# Editing a nanobody against a FecR domain protein

The target is a FecR N-terminal domain-containing protein from Nitrosospira briensis, possibly a single domain of it: MAGVQREDIVWKTAVEWVIREHGSSNSADLKELIAWLNQDSSHRAAYEEASRIWLLAVFVPSSTPPSNE

The starting binder is a 125-residue nanobody: QVQLVETGGGLVQTGGSLRLSCKASGRTSSIHDLGWFRQAPGKERDFVAKIVVGIDFPTYADSVKGRFTISRDNASNMVYLLMNNLKPEDTAVYYCAAVVRIPLGGGGVTYRGYWGQGTQVTVSS

Modelled complex:
């Protein structure tokens, strides 16, 4: 059970939070997310990266049909 | 339907500071993320910073960490970018950006991105 396996779990958890938060989640999920982010700086770092990746995906122009043309 | 209007751009010397402002209007309660991108001449529009509104969580590009600070005023629907220790490489048009949650019929949601008009920041050496 090396630190690499723990880092993989933290990353997967952060990705799941981003997915949940952008799905049909509710306000109780947000309180739980805040608590998780406050537990450890590695949690905040992973969430930051996962959240940024998701944001960029919303704004990718090549996957969006041209509007009005 | 969200409109974004940036202000605060201008000319500043290397090492200087500037604060950008963005006012969001329209269906602002549906905003999930507010933030900033920038586009230097001949380059793609790059991420700078954002806040996840529901949890007030800031995120930064590596190139601006420690120099730029994003903040939001809940009451006024304003987002700010305080830029300190500016460098010529920070020269760009800065765009306010929003990600808006849109409910779908049938119980799902989708997301749409919105851009402001942009404000020029020029950092002289």
């Amino acid at each position: 059970m090396a630190g690499v396996q723990r880092e993989d779990i933290v990353w997967k958890t952060a990705v799941e939070w981003v997915i949940r938060e952008h799905g049909s989640s509710n306000s109780a999920d947000l309180k739980e997310l805040i608590a998780w982010l406050n537990q450890d700086s590695s949690h905040r770092a992973a969430y930051e990266e996962a959240s940024r990746i998701w944001l960029l995906a919303v704004f990718v122009p090549s996957s969006t049909p041209p509007s009005n043309e | 339907q969200v409109q974004l209007v940036e202000t605060g751009g201008g000319l500043v010397q290397t090492g200087g500071s500037l604060r950008l402002s963005c006012k969001a209007s329209g269906r602002t309660s549906s905003i999930h993320d507010l933030g900033w991108f920038r586009q230097a001449p001949g380059k793609e529009r790059d991420f700078v910073a954002k806040i996840v509104v529901g949890i007030d969580f800031p995120t930064y590009a590596d190139s601006v960490k420690g120099r730029f600070t994003i903040s939001r005023d809940n009451a006024s629907n304003m987002v700010y970018l305080l830029m300190n220790n500016l460098k010529p490489e920070d020269t760009a048009v800065y765009y306010c950006a929003a990600v808006v949650r849109i409910p779908l019929g049938g119980g799902g949601v989708t997301y749409r991105g919105y851009w402001g008009q942009g404000t020029q920041v020029t950092v002289s050496s």

Residues are numbered sequentially along each chain, without an antibody scheme. All structures and binding outcomes here come from computation, and none has been measured.

The site is mostly helical. The target's Leu30, Leu33, Ile34, Leu37 and Tyr47 form a hydrophobic patch facing the binder's CDR2 loop, while its Trp54, Leu55, Leu56, Val58 and Phe59 meet CDR3 and the framework. Polar target residues include Glu21, His22, Glu48, Ser51 and Arg52. The starting sequence is our first working design.

## Design 1: Val109Ala

The binder's Val109, in CDR3, rests against the target's Gly23. Set against the working design, the alanine variant is indistinguishable in predicted binding, so valine stays. Ala109 makes no steady contact, suggesting that the original one contributes little.

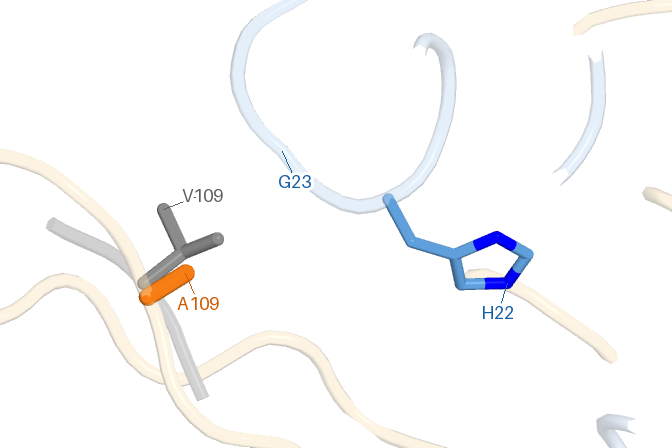
Val109Ala beside target His22 and Gly23, with the old side chain gray, the new one orange and target residues blue. The close-ups each come from a single predicted structure, whose polar contacts are dashed; the discussion ignores those that don't recur across predictions.

## Design 2: Asp33Glu, Tyr111Ala, Gly113Ser

Asp33 in CDR1 lies against target Leu55. In CDR3, Tyr111 hydrogen-bonds to the target's His22 backbone and packs against His22 and Trp54, while Gly113 grazes Val58 and Phe59.

The computed outcome is strongly negative, and the edits are dropped. No reliable complex emerges. Losing the tyrosine's ring and hydroxyl is a plausible cause, though the other edits may contribute.

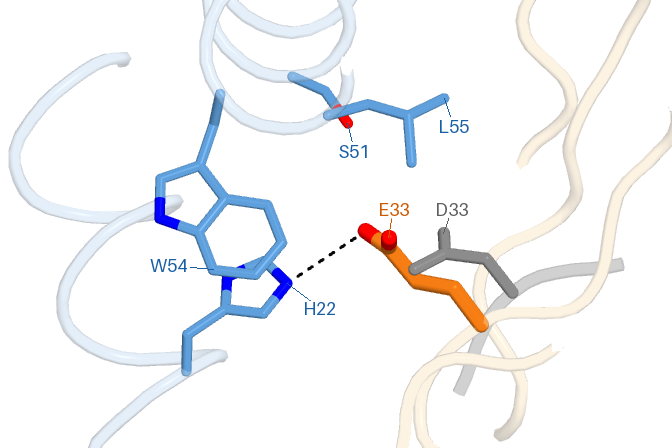
Asp33Glu with target His22, Ser51, Trp54 and Leu55.

## Design 3: Val52Thr, Gly54Ala, Val99Ala

In CDR2, Val52 brushes target Glu21, Tyr47 and Ser51, and Gly54 brushes Leu30. Val99 in CDR3 presses against Trp54, Leu55, Val58 and Phe59.

These edits are predicted to make a better binder, which becomes the working design. Ala54 now packs against target Leu30, Thr52 remains peripheral, and Ala99 only skims valine's former partners. The binder's Tyr111 gains contact with Val58, while its Lys50 loses a hydrogen bond to the Ser51 backbone. The added methyl at 54 may help, but no edit can be credited alone.

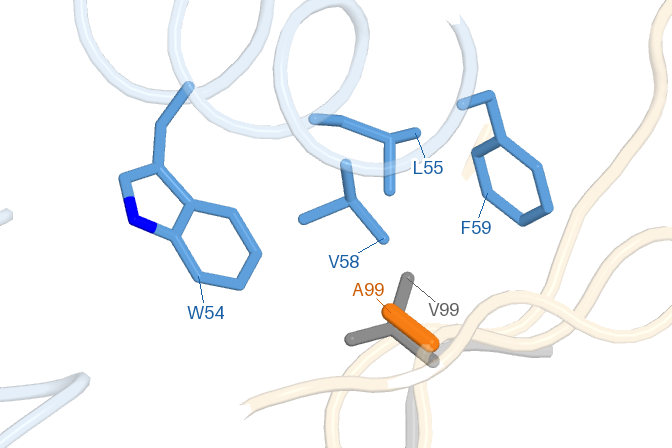
Val99Ala with target Trp54, Leu55, Val58 and Phe59.

## Design 4: Ala98Ile, Tyr111Met

Ala98 in CDR3 lies just within reach of target Phe59, and Tyr111 spans His22, Trp54 and Val58. The variant is predicted to bind less strongly and is set aside.

Ile98 adds no real packing. Met111 keeps contact with His22 and Val58 but loses Trp54 and the backbone hydrogen bond, which may explain the decline.

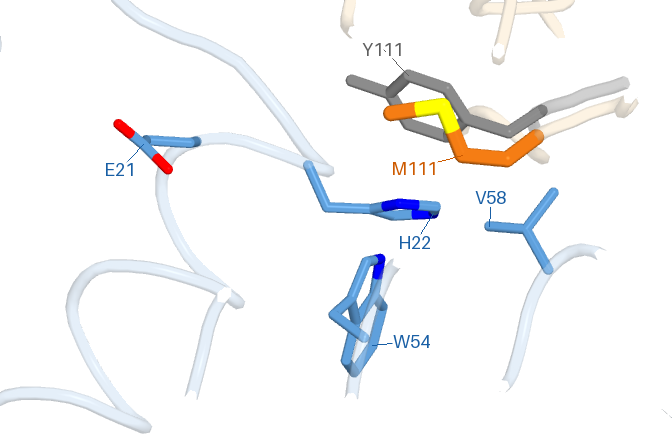
Tyr111Met with target Glu21, His22, Trp54 and Val58.

## Design 5: Thr59Glu, Ala99Tyr

Thr59 in CDR2 hydrogen-bonds to target Ser51 and touches Glu48 and Arg52. Ala99 sits lightly on the surface around Trp54 and Leu55.

Predicted binding is far inferior to the working design's, and neither edit is kept. The pose is too uncertain to read. Glutamate could repel target Glu48, and tyrosine may be too bulky at 99.

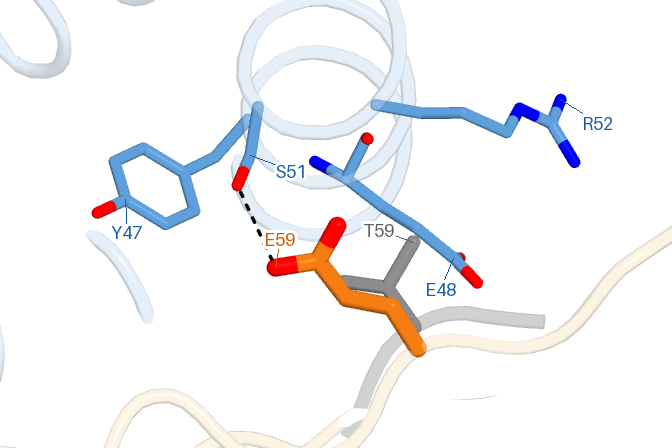
Thr59Glu with target Tyr47, Glu48, Ser51 and Arg52.

## Design 6: Thr52Leu, Tyr111Trp

Thr52 grazes target Glu21 and Tyr47, while Tyr111 holds the His22 backbone. The computed effect on binding is sharply negative, so both edits are discarded.

There is no dependable pose to explain this. Tryptophan is aromatic but larger than tyrosine and lacks its hydroxyl, so it may fit poorly.

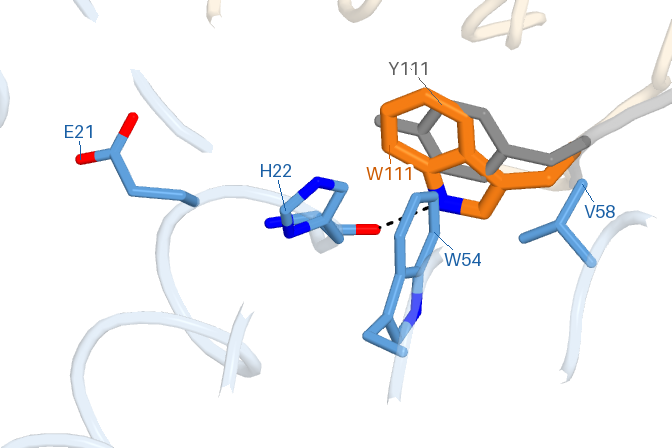
Tyr111Trp with target Glu21, His22, Trp54 and Val58.

## Design 7: Ile55Arg, Ala98Ile, Arg112Met

Ile55 in CDR2 nestles among target Leu30, Leu33, Ile34 and Tyr47. In CDR3, Ala98 brushes Phe59 and Arg112 brushes Val58.

The trio is predicted to leave a much poorer binder and is dropped. No convincing complex forms in the model. A charge in the hydrophobic patch is the likeliest culprit.

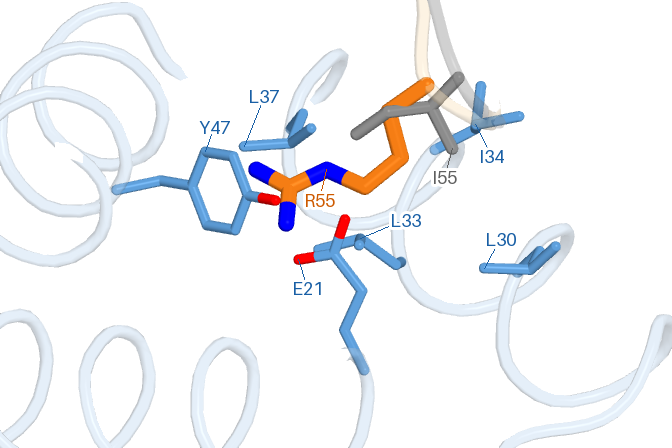
Ile55Arg, with the variant laid onto the earlier design's pose, near target Leu30, Leu33, Ile34 and Tyr47.

## Design 8: Thr52Met, Thr59Asn, Ala99Val

Thr52 and Ala99 touch the target lightly, and Thr59 bonds to its Ser51. This variant is expected to bind about as strongly as the working design, which stays.

Asn59 hydrogen-bonds to target Ser51, Arg52 and the Glu48 backbone, Val99 regains its packing, and Met52 remains marginal. Meanwhile, the binder's Ala54 loses Leu30 and its His32 loses contacts with Glu21 and His22. Gains and losses may cancel.

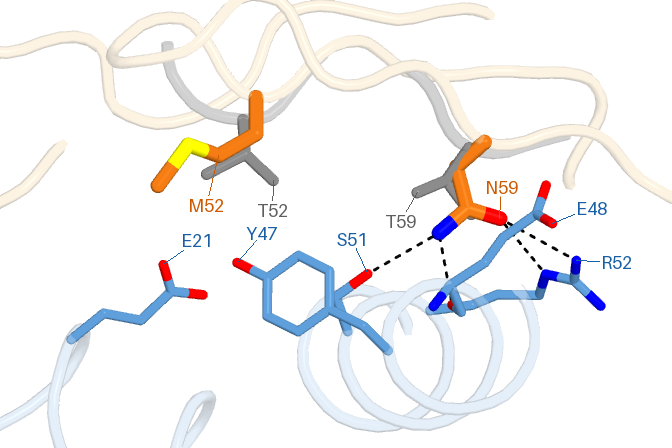
Thr59Asn and Thr52Met with target Glu21, Tyr47, Glu48, Ser51 and Arg52.

## Design 9: Lys50Leu, Ala54Ile, Ile55Phe

In CDR2, Lys50 lies against target Ser51 and Leu55, Ala54 against Leu30, and Ile55 within the hydrophobic patch. The variant's modelled binding is far inferior, and it is rejected.

Leu50 keeps lysine's partners, but Ile54 leaves Leu30, and Phe55 trades Ile34 and Tyr47 for Glu21 and Ala28. The binder's Asp33 also ends up near the like-charged Glu21. Extra bulk seems to unseat the loop.

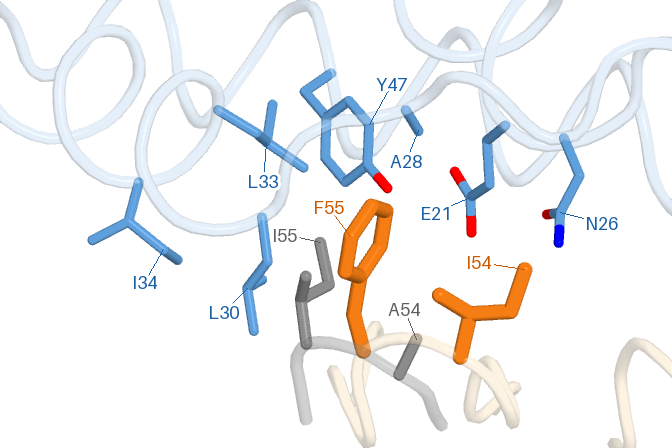
Ile55Phe and Ala54Ile with target Glu21, Ala28, Leu30, Leu33, Ile34 and Tyr47.

## Design 10: Thr59Asp, Tyr111Leu

Thr59 sits between target Glu48 and Arg52, and Tyr111 links His22 with Trp54. The computed outcome is negative, so the working design stands.

Asp59 forms a salt bridge with Arg52 but lies close to Glu48, which loses its own salt bridge to the binder's Lys65. Leu111, like methionine, gives up Trp54 and the backbone hydrogen bond. Either edit could be responsible.

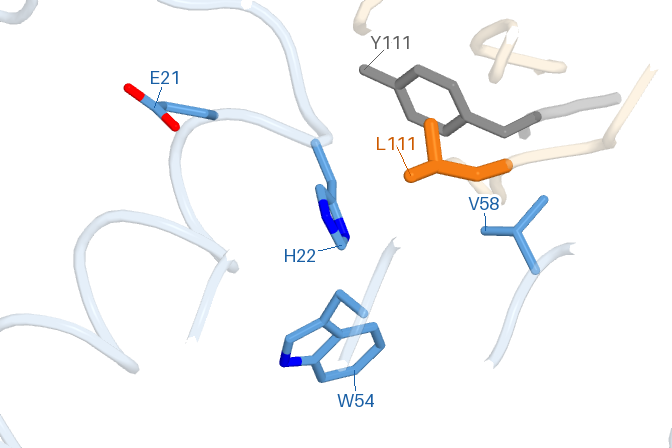
Tyr111Leu with target Glu21, His22, Trp54 and Val58.

## Design 11: Ile55Arg

This edit replaces Ile55, in the hydrophobic patch, with nothing else changed. It is predicted to make a far poorer binder and is not kept.

The pose shifts, and Arg55 retains only target Leu30. The binder's Phe57 also loses Arg44 and Glu48. Isoleucine appears to anchor CDR2, and its replacement could account for design 7's result too.

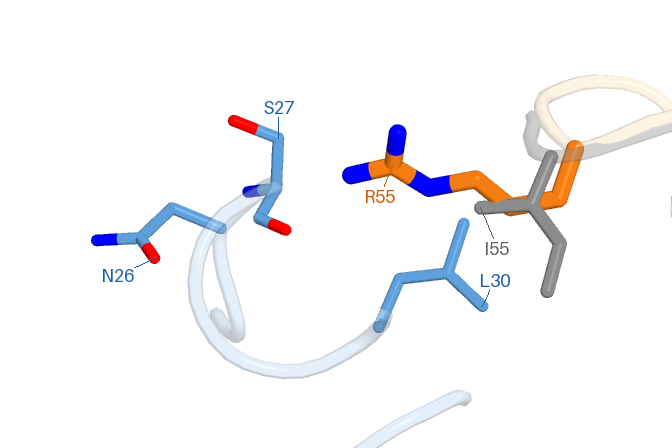
Ile55Arg, with the old binder laid onto the new pose, near target Asn26, Ser27 and Leu30.

## Design 12: Asp33Leu, Tyr111Trp

Asp33 hydrogen-bonds to target His22 and touches Leu55, while Tyr111 bonds to the His22 backbone. The variant is predicted to bind much less strongly and is discarded.

The pose moves. Both new residues keep their predecessors' packing, but both hydrogen bonds to His22 vanish. New bonds to target Glu21 from the binder's Lys50 and Thr52 apparently fail to compensate.

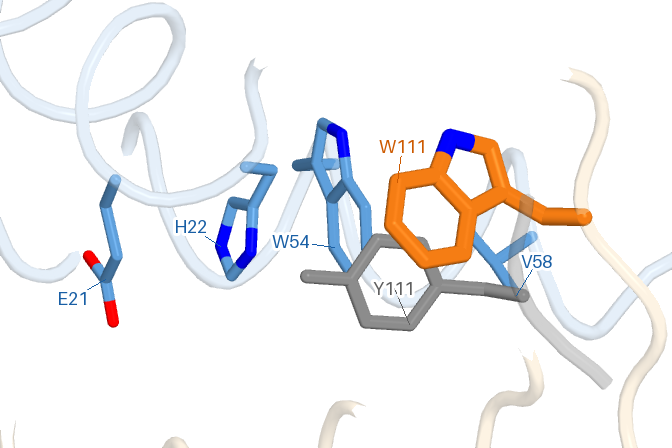
Tyr111Trp with target Glu21, His22, Trp54 and Val58.

## Design 13: His32Arg

His32 in CDR1 packs against target Glu21 and His22, hydrogen-bonding to the latter. The arginine variant's predicted binding is superior, making it the working design.

Arg32 itself only grazes His22, although the binder's Asp33 moves its packing from Leu55 to His22 and Ala99 settles against Trp54. The contacts do not clearly explain the gain. Positive charge near Glu21 might help, but no salt bridge appears.

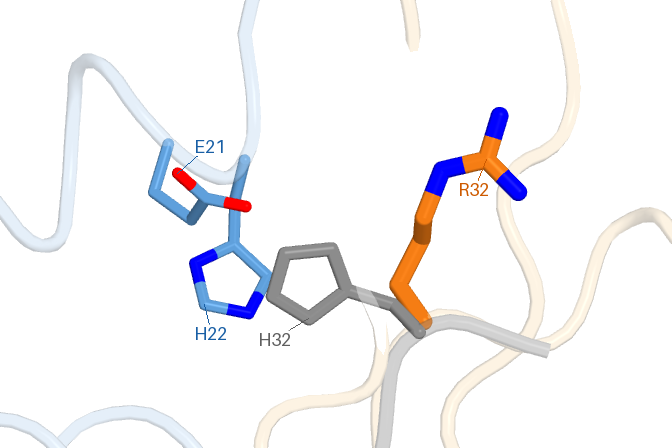
His32Arg with target Glu21 and His22.

## Design 14: Thr52Arg, Ala54Gly, Asp56Gly

Thr52 brushes target Glu21, Tyr47 and Ser51, Ala54 rests on Leu30, and Asp56 has no steady partner. The computed outcome is strongly negative, and the edits are dropped.

Arg52 of the binder forms a salt bridge with Glu21, but neither glycine holds the target. Lost Leu30 packing and a floppier CDR2 may outweigh the new bond.

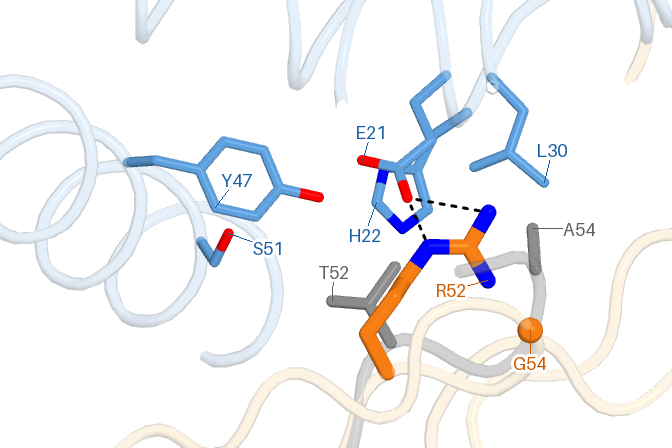
Thr52Arg and Ala54Gly with target Glu21, His22, Leu30, Tyr47 and Ser51.

## Design 15: Thr52Arg, Ala54Ser, Phe57Leu

Thr52 is peripheral and Ala54 touches target Leu30. Phe57, also in CDR2, spreads across Leu37, Arg44, Tyr47 and Glu48. The edits are predicted to leave a much poorer binder, so none carries forward.

The binder's Arg52 reaches the target's Val18 backbone, but Ser54 leaves Leu30, Leu57 keeps only Tyr47, and Ile55 loses Ile34. Again, new polar bonds seem a poor exchange for CDR2 packing.

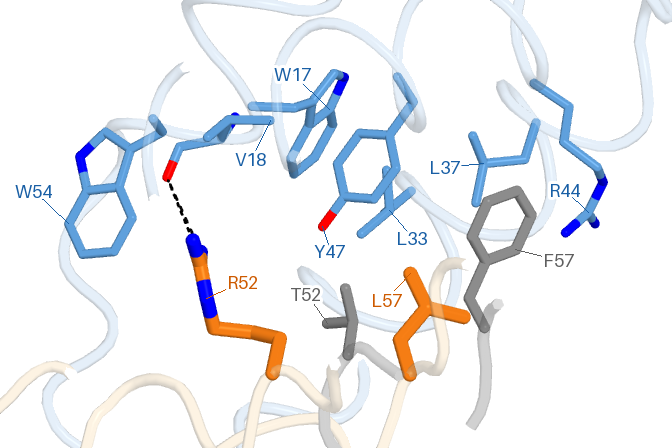
Phe57Leu and Thr52Arg with target Val18, Leu37, Arg44 and Tyr47.

## Design 16: Phe57Tyr, Val109His

Phe57 covers the target surface from Leu37 to Glu48, while Val109 now only skims His22 and Gly23. This variant is predicted to bind more strongly, and both edits are kept.

Tyr57 gives up Arg44 but retains its other packing and hydrogen-bonds to Glu48. His109 bonds to the His22 backbone and rests against Gly23. Either new bond could underlie the gain.

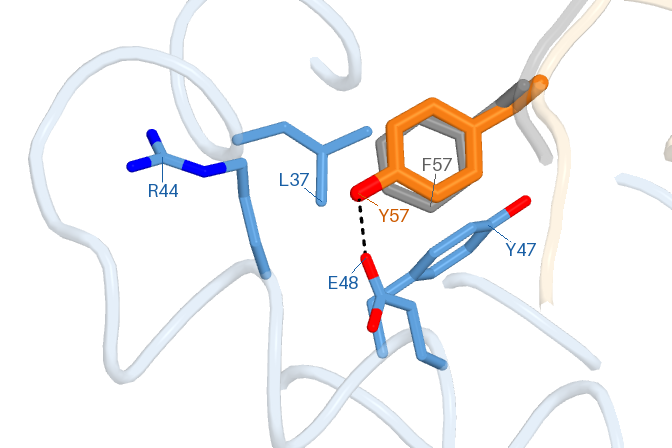
Phe57Tyr with target Leu37, Arg44, Tyr47 and Glu48.

## What this target wants

Design 16 is the best overall, carrying His32Arg, Val52Thr, Gly54Ala, Phe57Tyr, Val99Ala and Val109His. Its interface is confidently modelled, and its predicted binding far exceeds the starting design's.

The final sequence is: QVQLVETGGGLVQTGGSLRLSCKASGRTSSIRDLGWFRQAPGKERDFVAKITVAIDYPTYADSVKGRFTISRDNASNMVYLLMNNLKPEDTAVYYCAAAVRIPLGGGGHTYRGYWGQGTQVTVSS

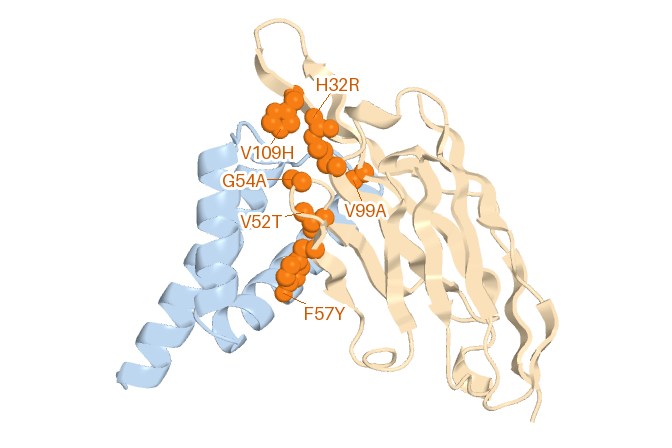
The final complex, with the target pale blue, the binder pale orange and side chains that differ from the start as orange spheres.

The predictions favor a close-fitting CDR2: alanine at 54 against target Leu30, isoleucine at 55 in the hydrophobic patch, and an aromatic ring at 57, with tyrosine able to bond to Glu48. Neutral polar side chains suit position 59, and small ones suit 99.

Around target His22, they favor the binder's Arg32, Asp33, His109 and Tyr111. Every variant replacing Tyr111 fares worse, though always alongside other edits. The binder's unedited Phe37, Phe47, Ala97 and Trp115 supply further packing against target Arg52, Leu55, Leu56 and Phe59.

The clearest thing to avoid is arginine at 55. Combined edits also argue against acids at 59, arginine at 52, extra bulk at 54 and 55, and tyrosine at 99.